# Mutating a nanobody against small ribosomal subunit protein bS6

Target, bS6: MHQYELMVILDPEIDERTVAPSLDKFLNVVRNDGGTIDNVDIWGRRRLAYEINKKSEGIYAVVQLTATGDTTKELDRQLKLSEAVMRTKVLRADEAIAQVAAAQKRADEKAARKAAAAEKTVTEKVGV

Starting nanobody, numbered sequentially rather than by an antibody scheme: EVQLVESGGGLVQPGGSLRLSCAASGFTFSDSWMSWVRQAPGKGLEWIGRITDGGSTDYNPSLKSLVTISRDNSKNTLYLQMNSLRAEDTATYYCAKDLKDFPWPGFIAGMEYWGQGTTVTVSS

Backbone model:
Amino acid sequence: MHQYELMVILDPEIDERTVAPSLDKFLNVVRNDGGTIDNVDIWGRRRLAYEINKKSEGIYAVVQLTATGDTTKELDRQLKLSEAVMRTKVLRADEAIAQVAAAQKRADEKAARKAAAAEKTVTEKVGV
Amino acid sequence: EVQLVESGGGLVQPGGSLRLSCAASGFTFSDSWMSWVRQAPGKGLEWIGRITDGGSTDYNPSLKSLVTISRDNSKNTLYLQMNSLRAEDTATYYCAKDLKDFPWPGFIAGMEYWGQGTTVTVSS
Repeated sequence: MHQYELMVILDPEIDERTVAPSLDKFLNVVRNDGGTIDNVDIWGRRRLAYEINKKSEGIYAVVQLTATGDTTKELDRQLKLSEAVMRTKVLRADEAIAQVAAAQKRADEKAARKAAAAEKTVTEKVGV
Repeated sequence: EVQLVESGGGLVQPGGSLRLSCAASGFTFSDSWMSWVRQAPGKGLEWIGRITDGGSTDYNPSLKSLVTISRDNSKNTLYLQMNSLRAEDTATYYCAKDLKDFPWPGFIAGMEYWGQGTTVTVSS
């Protein structure tokens, strides 16, 4: 399985309060295949760079998920069949997420070495 | 080689303000698009916003009222001003260099280089 990001642009005429439950229903494709939904961020209405379906705005949602490539293809296919969905984009995020995790690990190790050095200095102060 | 080094994190009280800095090297900073991203403990990455080479900004709408991104090309430095901080803003904050031609704002996958992060703790 791999980590993915999904952006969905929805018809701006739908009720924003229905966006989360409608999206969650589509995301069951991921859960049913043994994947996970790691984050859902609903941005609300934003202006589009170009009209889609004669509309100049859309409701944006960004989802972080863990799934197989085949599962993400099926999710994208189902979203594109919905009249409420104007656009979708799915990209693999594994590499960027791995870079962040590696950076955090290096920062944690540096902090641990600094803490260990400070503790050793305190322990050795008795003779001064 | 591309390096991004965040600084300015620390402990801050609720309602306080903080400015984070990101020192950039190894590329032409003035031509770059840059983002801020954060990660709260046990949470996923959350895009904060982006600034283009021309200085235009775009923000995650849920954070737009709390943050301002700016840049100083003469110092190769990216900034994040945060105001009215709350405990939920406790996170590690990363600067990132975006792919300039990437058309989808807010995708973590569109960020090609990352800093090591600076930690902000909002606590009484």

All structures and binding outcomes here are predicted from computer-built interfaces, not measured.

## Design 1: A109K

Q: In the binder's CDR3 loop, Ala109 rests against target Leu91 and Ala93, and its backbone hydrogen-bonds to target Glu5. In which direction does A109K shift affinity?

A: Sharply downward, by prediction. The variant finds no reliable pose, probably because a long, charged lysine cannot fit alanine's small, nonpolar site. The starting nanobody remains the reference, our best design so far.

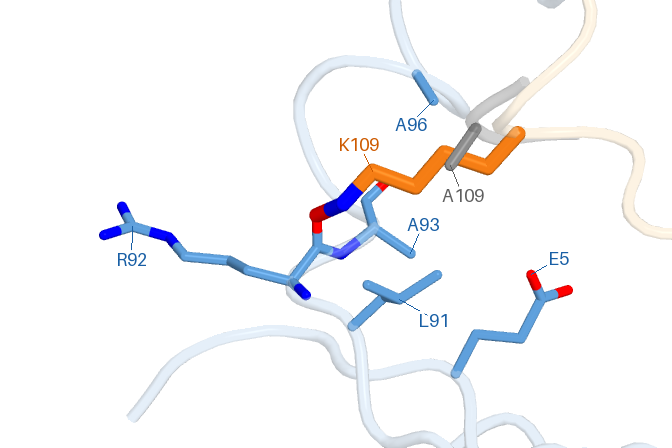
A109K, with the old side chain gray, the new one orange, and target residues including Glu5, Leu91 and Ala93 blue. In every panel, a dashed line is a polar contact in that particular model; a bond that most other predictions lack is treated as absent in the text.

## Design 2: F107M

Q: CDR3's Phe107 lies against target Glu5, Met7, Lys89 and Leu91. Would F107M strengthen the binder's grip?

A: Yes, predicted binding strengthens greatly, and this becomes the reference. Met107 touches the same residues, so its contacts alone do not explain the gain; perhaps flexible methionine fits more comfortably than a rigid ring. Elsewhere, target Arg46 gains contact with binder Trp47 but loses its hydrogen bond to binder Tyr59.

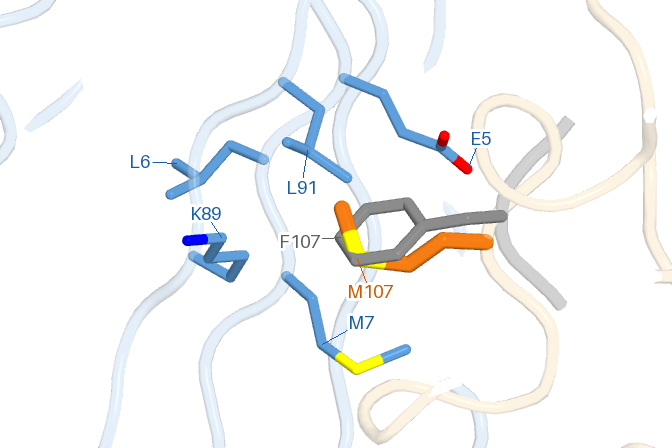
F107M beside target Glu5, Met7, Lys89 and Leu91.

## Design 3: F102V

Q: Phe102, in CDR3, leans on target Leu91. Does F102V improve binding?

A: No, it makes predicted binding worse, and the reference stands. Val102 only grazes target Ala49 and Tyr50. Binder Pro103 now reaches target Tyr50 and Ile52, but that apparently cannot replace the large ring's hydrophobic contact.

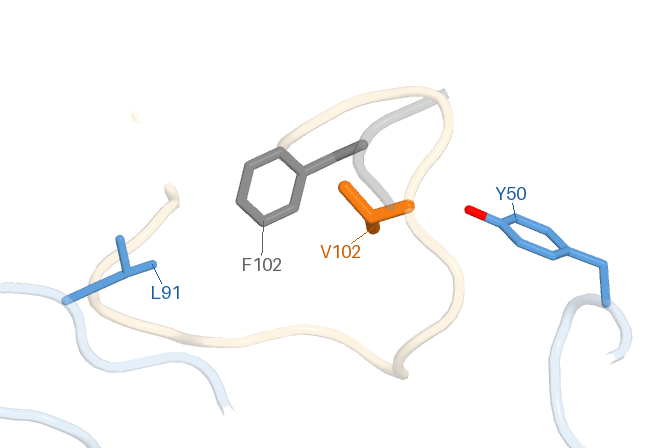
F102V with target Tyr50 and Leu91.

## Design 4: W104R

Q: CDR3's Trp104 covers target Met7, Arg87 and Lys89. Is binding up, down or flat after W104R?

A: Down, in the prediction, so tryptophan stays. Arg104 leaves those partners and merely brushes target Tyr60. A positive charge is probably unwelcome beside the target's own arginine and lysine.

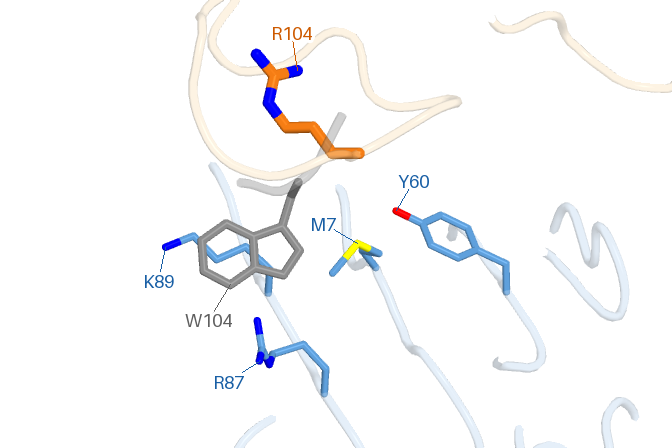
W104R with target Met7, Tyr60, Arg87 and Lys89.

## Design 5: W104F

Q: W104F puts a smaller aromatic ring where binder Trp104 meets target Met7, Arg87 and Lys89. Can you tell how binding shifts, if at all?

A: Predicted binding shifts far downward, and the reference is unchanged. Phe104 keeps target Met7 and Lys89 but loses Arg87. With the loop as it sits here, the smaller ring seems unable to span the patch.

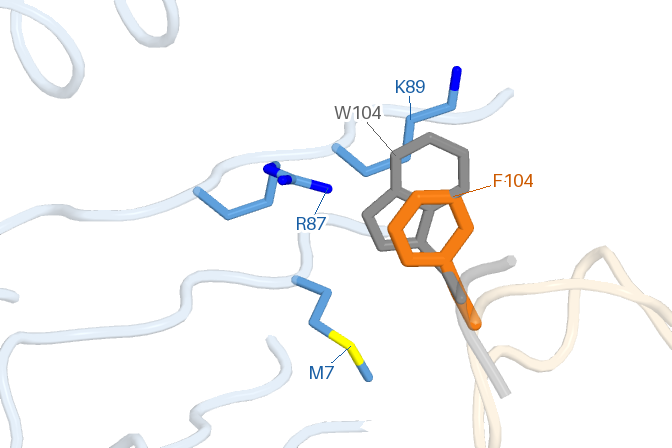
W104F with target Met7, Arg87 and Lys89.

## Design 6: P103I

Q: Pro103, in CDR3, has no consistent contact with the target. Does P103I make the binder stickier?

A: Yes, it is predicted to be stickier, and P103I joins F107M in the reference. Ile103 nestles against target Tyr50 and Ile52, and its backbone hydrogen-bonds to target Tyr60. Binder Phe102 also gains target Ala49, although binder Asn60 loses contacts. Replacing proline frees a backbone NH and adds a larger hydrophobic side chain, and both may help.

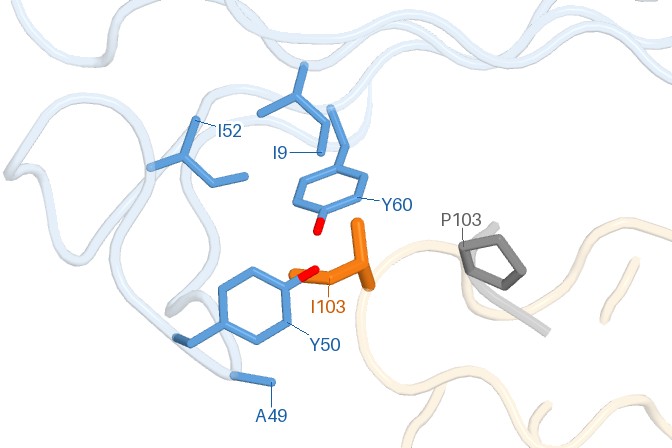
P103I near target Tyr50, Ile52 and Tyr60, with the old binder laid onto the new pose.

## Design 7: I108K

Q: CDR3's Ile108 rests on target Glu5 and hydrogen-bonds to it through the backbone. Which way does I108K move affinity?

A: Downward; expected affinity drops steeply, so the mutation is discarded. Lysine might seem a natural partner for glutamate, yet no dependable pose emerges. The branched, nonpolar isoleucine may be needed to hold the backbone in bonding position.

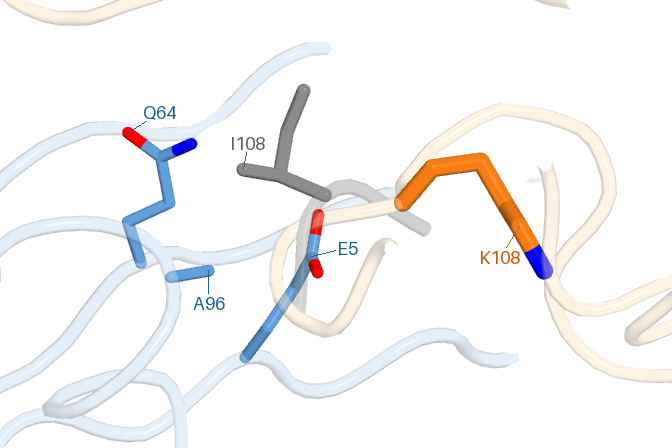
I108K laid onto the earlier design's pose, near target Glu5, Gln64 and Ala96.

## Design 8: D58F

Q: In the binder's CDR2 loop, Asp58 forms a salt bridge with target Arg46. Would D58F tighten the grip?

A: No, the modelled grip is much weaker, and aspartate stays. Phe58 only skims target Arg46 and Arg47, while binder Ile103 loses its hydrogen bond to target Tyr60. New packing elsewhere apparently cannot make up for the missing charge pair.

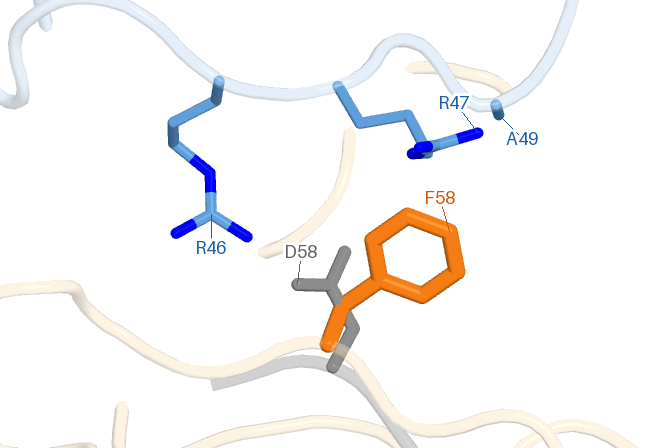
D58F with target Arg46, Arg47 and Ala49.

## Design 9: P105Y

Q: CDR3's Pro105 sits against target Trp43. Does P105Y improve binding?

A: No, computed binding is far worse, so proline stays. Tyr105 contacts target Tyr60 instead, and the pose moves, separating binder Leu45 from target Val100 and binder Ile103 from target Tyr50. Compact, rigid proline probably supports a loop shape that bulky tyrosine disrupts.

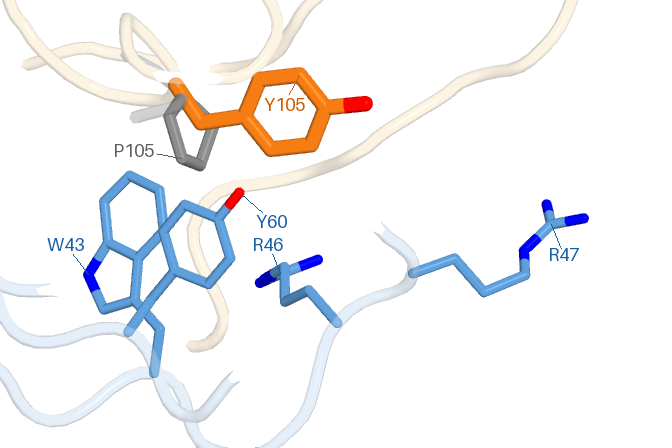
P105Y near target Trp43 and Tyr60, with the old binder laid onto the new pose.

## Design 10: M107H

Q: Binder Met107 contacts target Glu5, Met7, Lys89 and Leu91. Up, down or flat: where does M107H take binding?

A: Down, as modelled, and the reference keeps methionine. His107 hydrogen-bonds to Glu5 and retains the other partners, while binder Asp101 gains a salt bridge to target Lys89. These additions do not explain a decline; possibly a rigid, polar ring is costly to bury here.

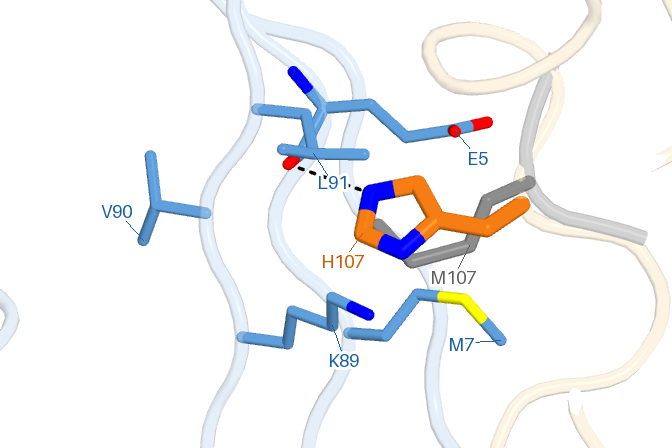
M107H amid target Glu5, Met7, Lys89 and Leu91.

## Design 11: D101G

Q: In the reference, CDR3's Asp101 makes no lasting target contact. How does binding shift, if at all, with D101G?

A: It is predicted to shift strongly downward, so aspartate is retained. Gly101 has no regular partner either, but binder Phe102 loses target Ala49, and binder Ile103 loses its hydrogen bond to target Tyr60. Glycine's flexibility may unsettle these neighbours.

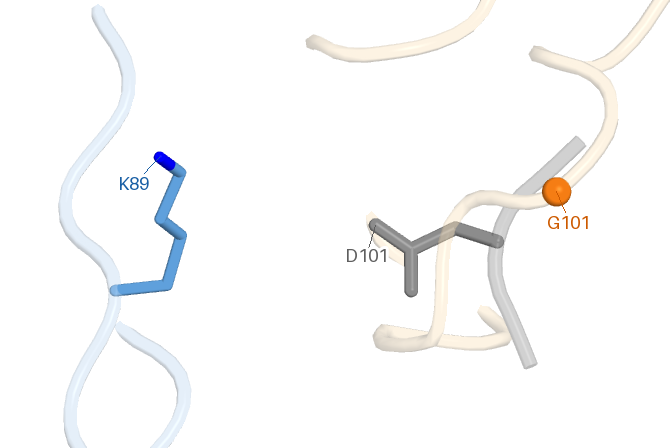
D101G with target Lys89.

## Design 12: I108R

Q: Binder Ile108 meets target Glu5 through packing and a backbone hydrogen bond. Does I108R make the nanobody stickier?

A: No, it is expected to be far less sticky, and isoleucine stays. As with lysine, no trustworthy pose appears, suggesting that long, positive side chains do not suit this position despite the nearby glutamate.

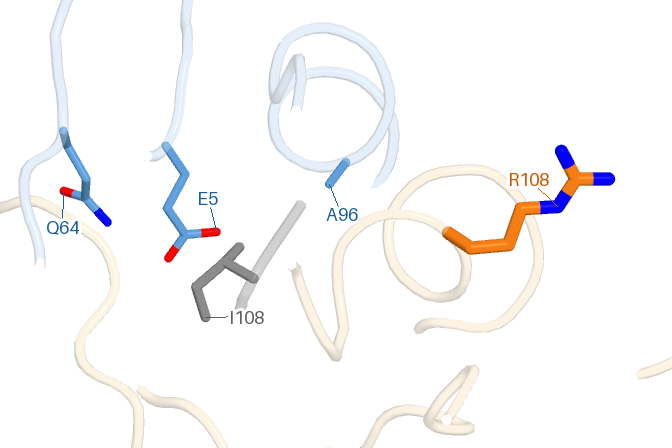
I108R laid onto the earlier design's pose, near target Glu5, Gln64 and Ala96.

## Design 13: W104F

Q: With Ile103 beside it, binder Trp104 touches target Met7, Ile9, Arg87, Thr88 and Lys89. In which direction does W104F shift affinity?

A: Upward; predicted affinity rises, and W104F enters the reference. Phe104 keeps all those contacts, and binder Asp101 gains a salt bridge to target Lys89.

This differs from design 5 only by P103I, which probably reseats the loop so that the smaller ring covers the whole patch. A mutation's effect can reverse when its neighbour changes.

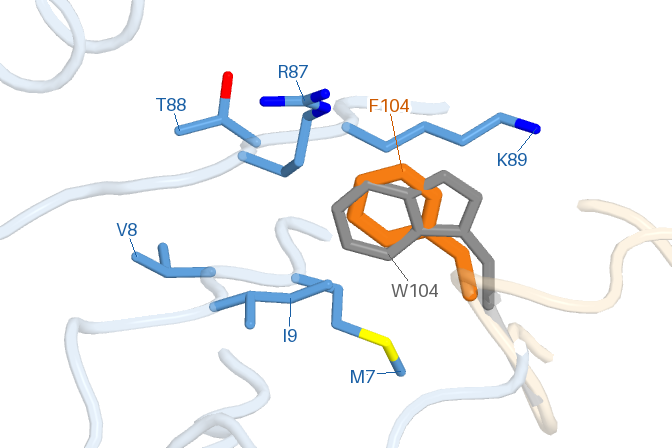
W104F with target Met7, Ile9, Arg87, Thr88 and Lys89.

## Design 14: F104R

Q: Binder Phe104 lies across target Met7, Ile9, Arg87, Thr88 and Lys89. Would F104R strengthen the hold?

A: No, it greatly weakens the predicted hold, so phenylalanine stays. Arg104 retains only Lys89, and binder Ile103 loses target Ile52. As in design 4, this partly greasy, partly positive patch seems to reject arginine.

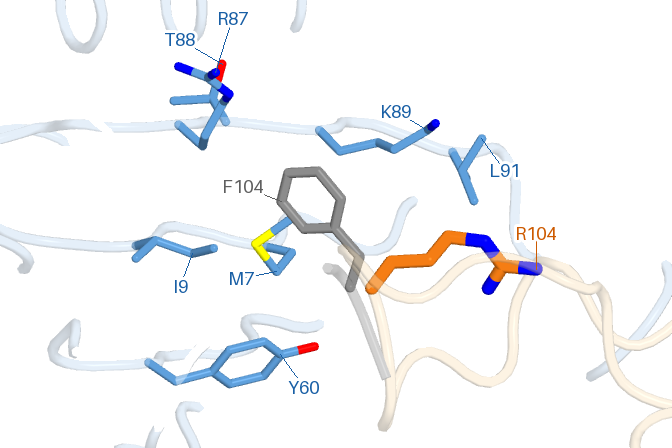
F104R with target Met7, Ile9, Arg87 and Lys89.

## Design 15: Y59F

Q: CDR2's Tyr59 makes a backbone hydrogen bond to target Arg46. Does Y59F improve binding?

A: No, it is predicted to be roughly neutral, and the reference keeps tyrosine. Phe59 makes the same backbone bond, so the tyrosine hydroxyl appears to contribute little.

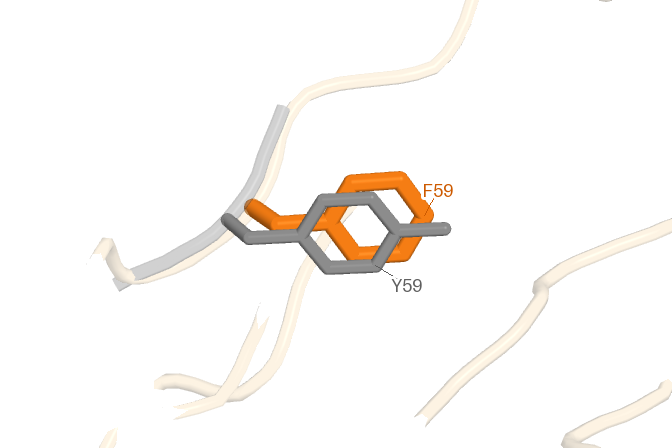
Y59F, with no target residue close enough to be drawn.

## Design 16: G106A

Q: Gly106, in CDR3, lightly brushes target Glu5. Is binding up, down or flat after G106A?

A: Far down, by prediction, so glycine stays. Ala106 gains contact with target Trp43, which does not account for the drop. The loop may need a backbone bend that favors glycine, or may lack room for a methyl group.

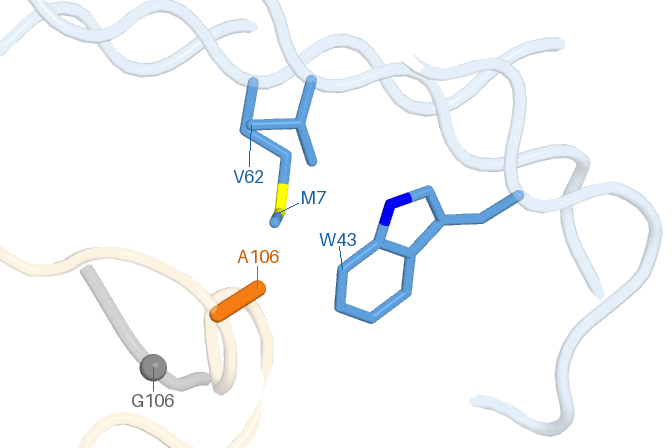
G106A with target Met7, Trp43 and Val62.

## Design 17: E112T

Q: CDR3's Glu112 forms a backbone hydrogen bond with target Gln99. Can you say how binding shifts, if at all, with E112T?

A: Computed binding hardly shifts, and the mutation is not carried forward. Thr112 keeps the bond, which presumably depends little on the side chain.

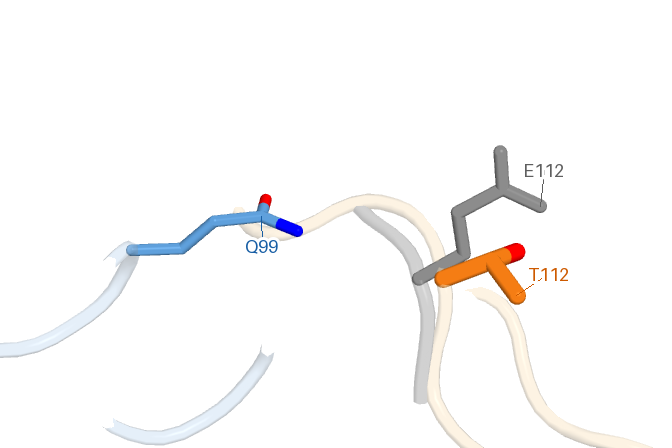
E112T with target Gln99.

## What bS6 wants from a binder

The best design overall is design 13, carrying P103I, W104F and F107M. It is predicted to bind far better than the starting nanobody, through a confidently modelled interface.

Final sequence: EVQLVESGGGLVQPGGSLRLSCAASGFTFSDSWMSWVRQAPGKGLEWIGRITDGGSTDYNPSLKSLVTISRDNSKNTLYLQMNSLRAEDTATYYCAKDLKDFIFPGMIAGMEYWGQGTTVTVSS

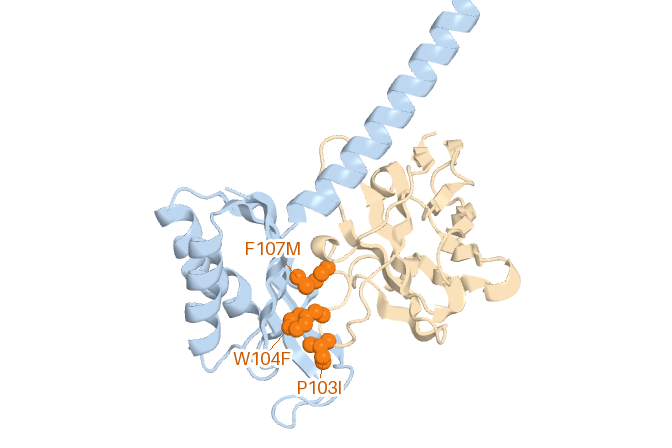
The whole final complex, with the target pale blue, the binder pale orange, and the side chains changed by P103I, W104F and F107M as orange spheres.

The predictions favor a hydrophobic CDR3 fitted to the target's strands and a neighbouring loop. That means isoleucine at binder position 103 against target Tyr50 and Ile52, and flexible methionine at 107 against target Met7 and Leu91. At 104 they favor an aromatic ring over target Met7, Ile9, Arg87 and Lys89, with phenylalanine beating tryptophan only once Ile103 is present.

They also favor keeping binder Asp58 paired with target Arg46, a large ring at 102, and nonpolar Ile108 and small Ala109, whose backbones bond to target Glu5. Binder Asp101, Pro105 and Gly106 are worth preserving, probably for loop shape. The framework adds contacts untested by mutation: Trp47 and Pro61 meet target Trp43, while Leu45, Tyr94 and Trp114 meet the target helix at Val100. Binder positions 59 and 112, which bond through the backbone, tolerate the changes tried.

The predictions disfavor positive side chains at binder positions 104, 108 and 109, histidine at 107, glycine at 101, and added bulk at 105 or 106.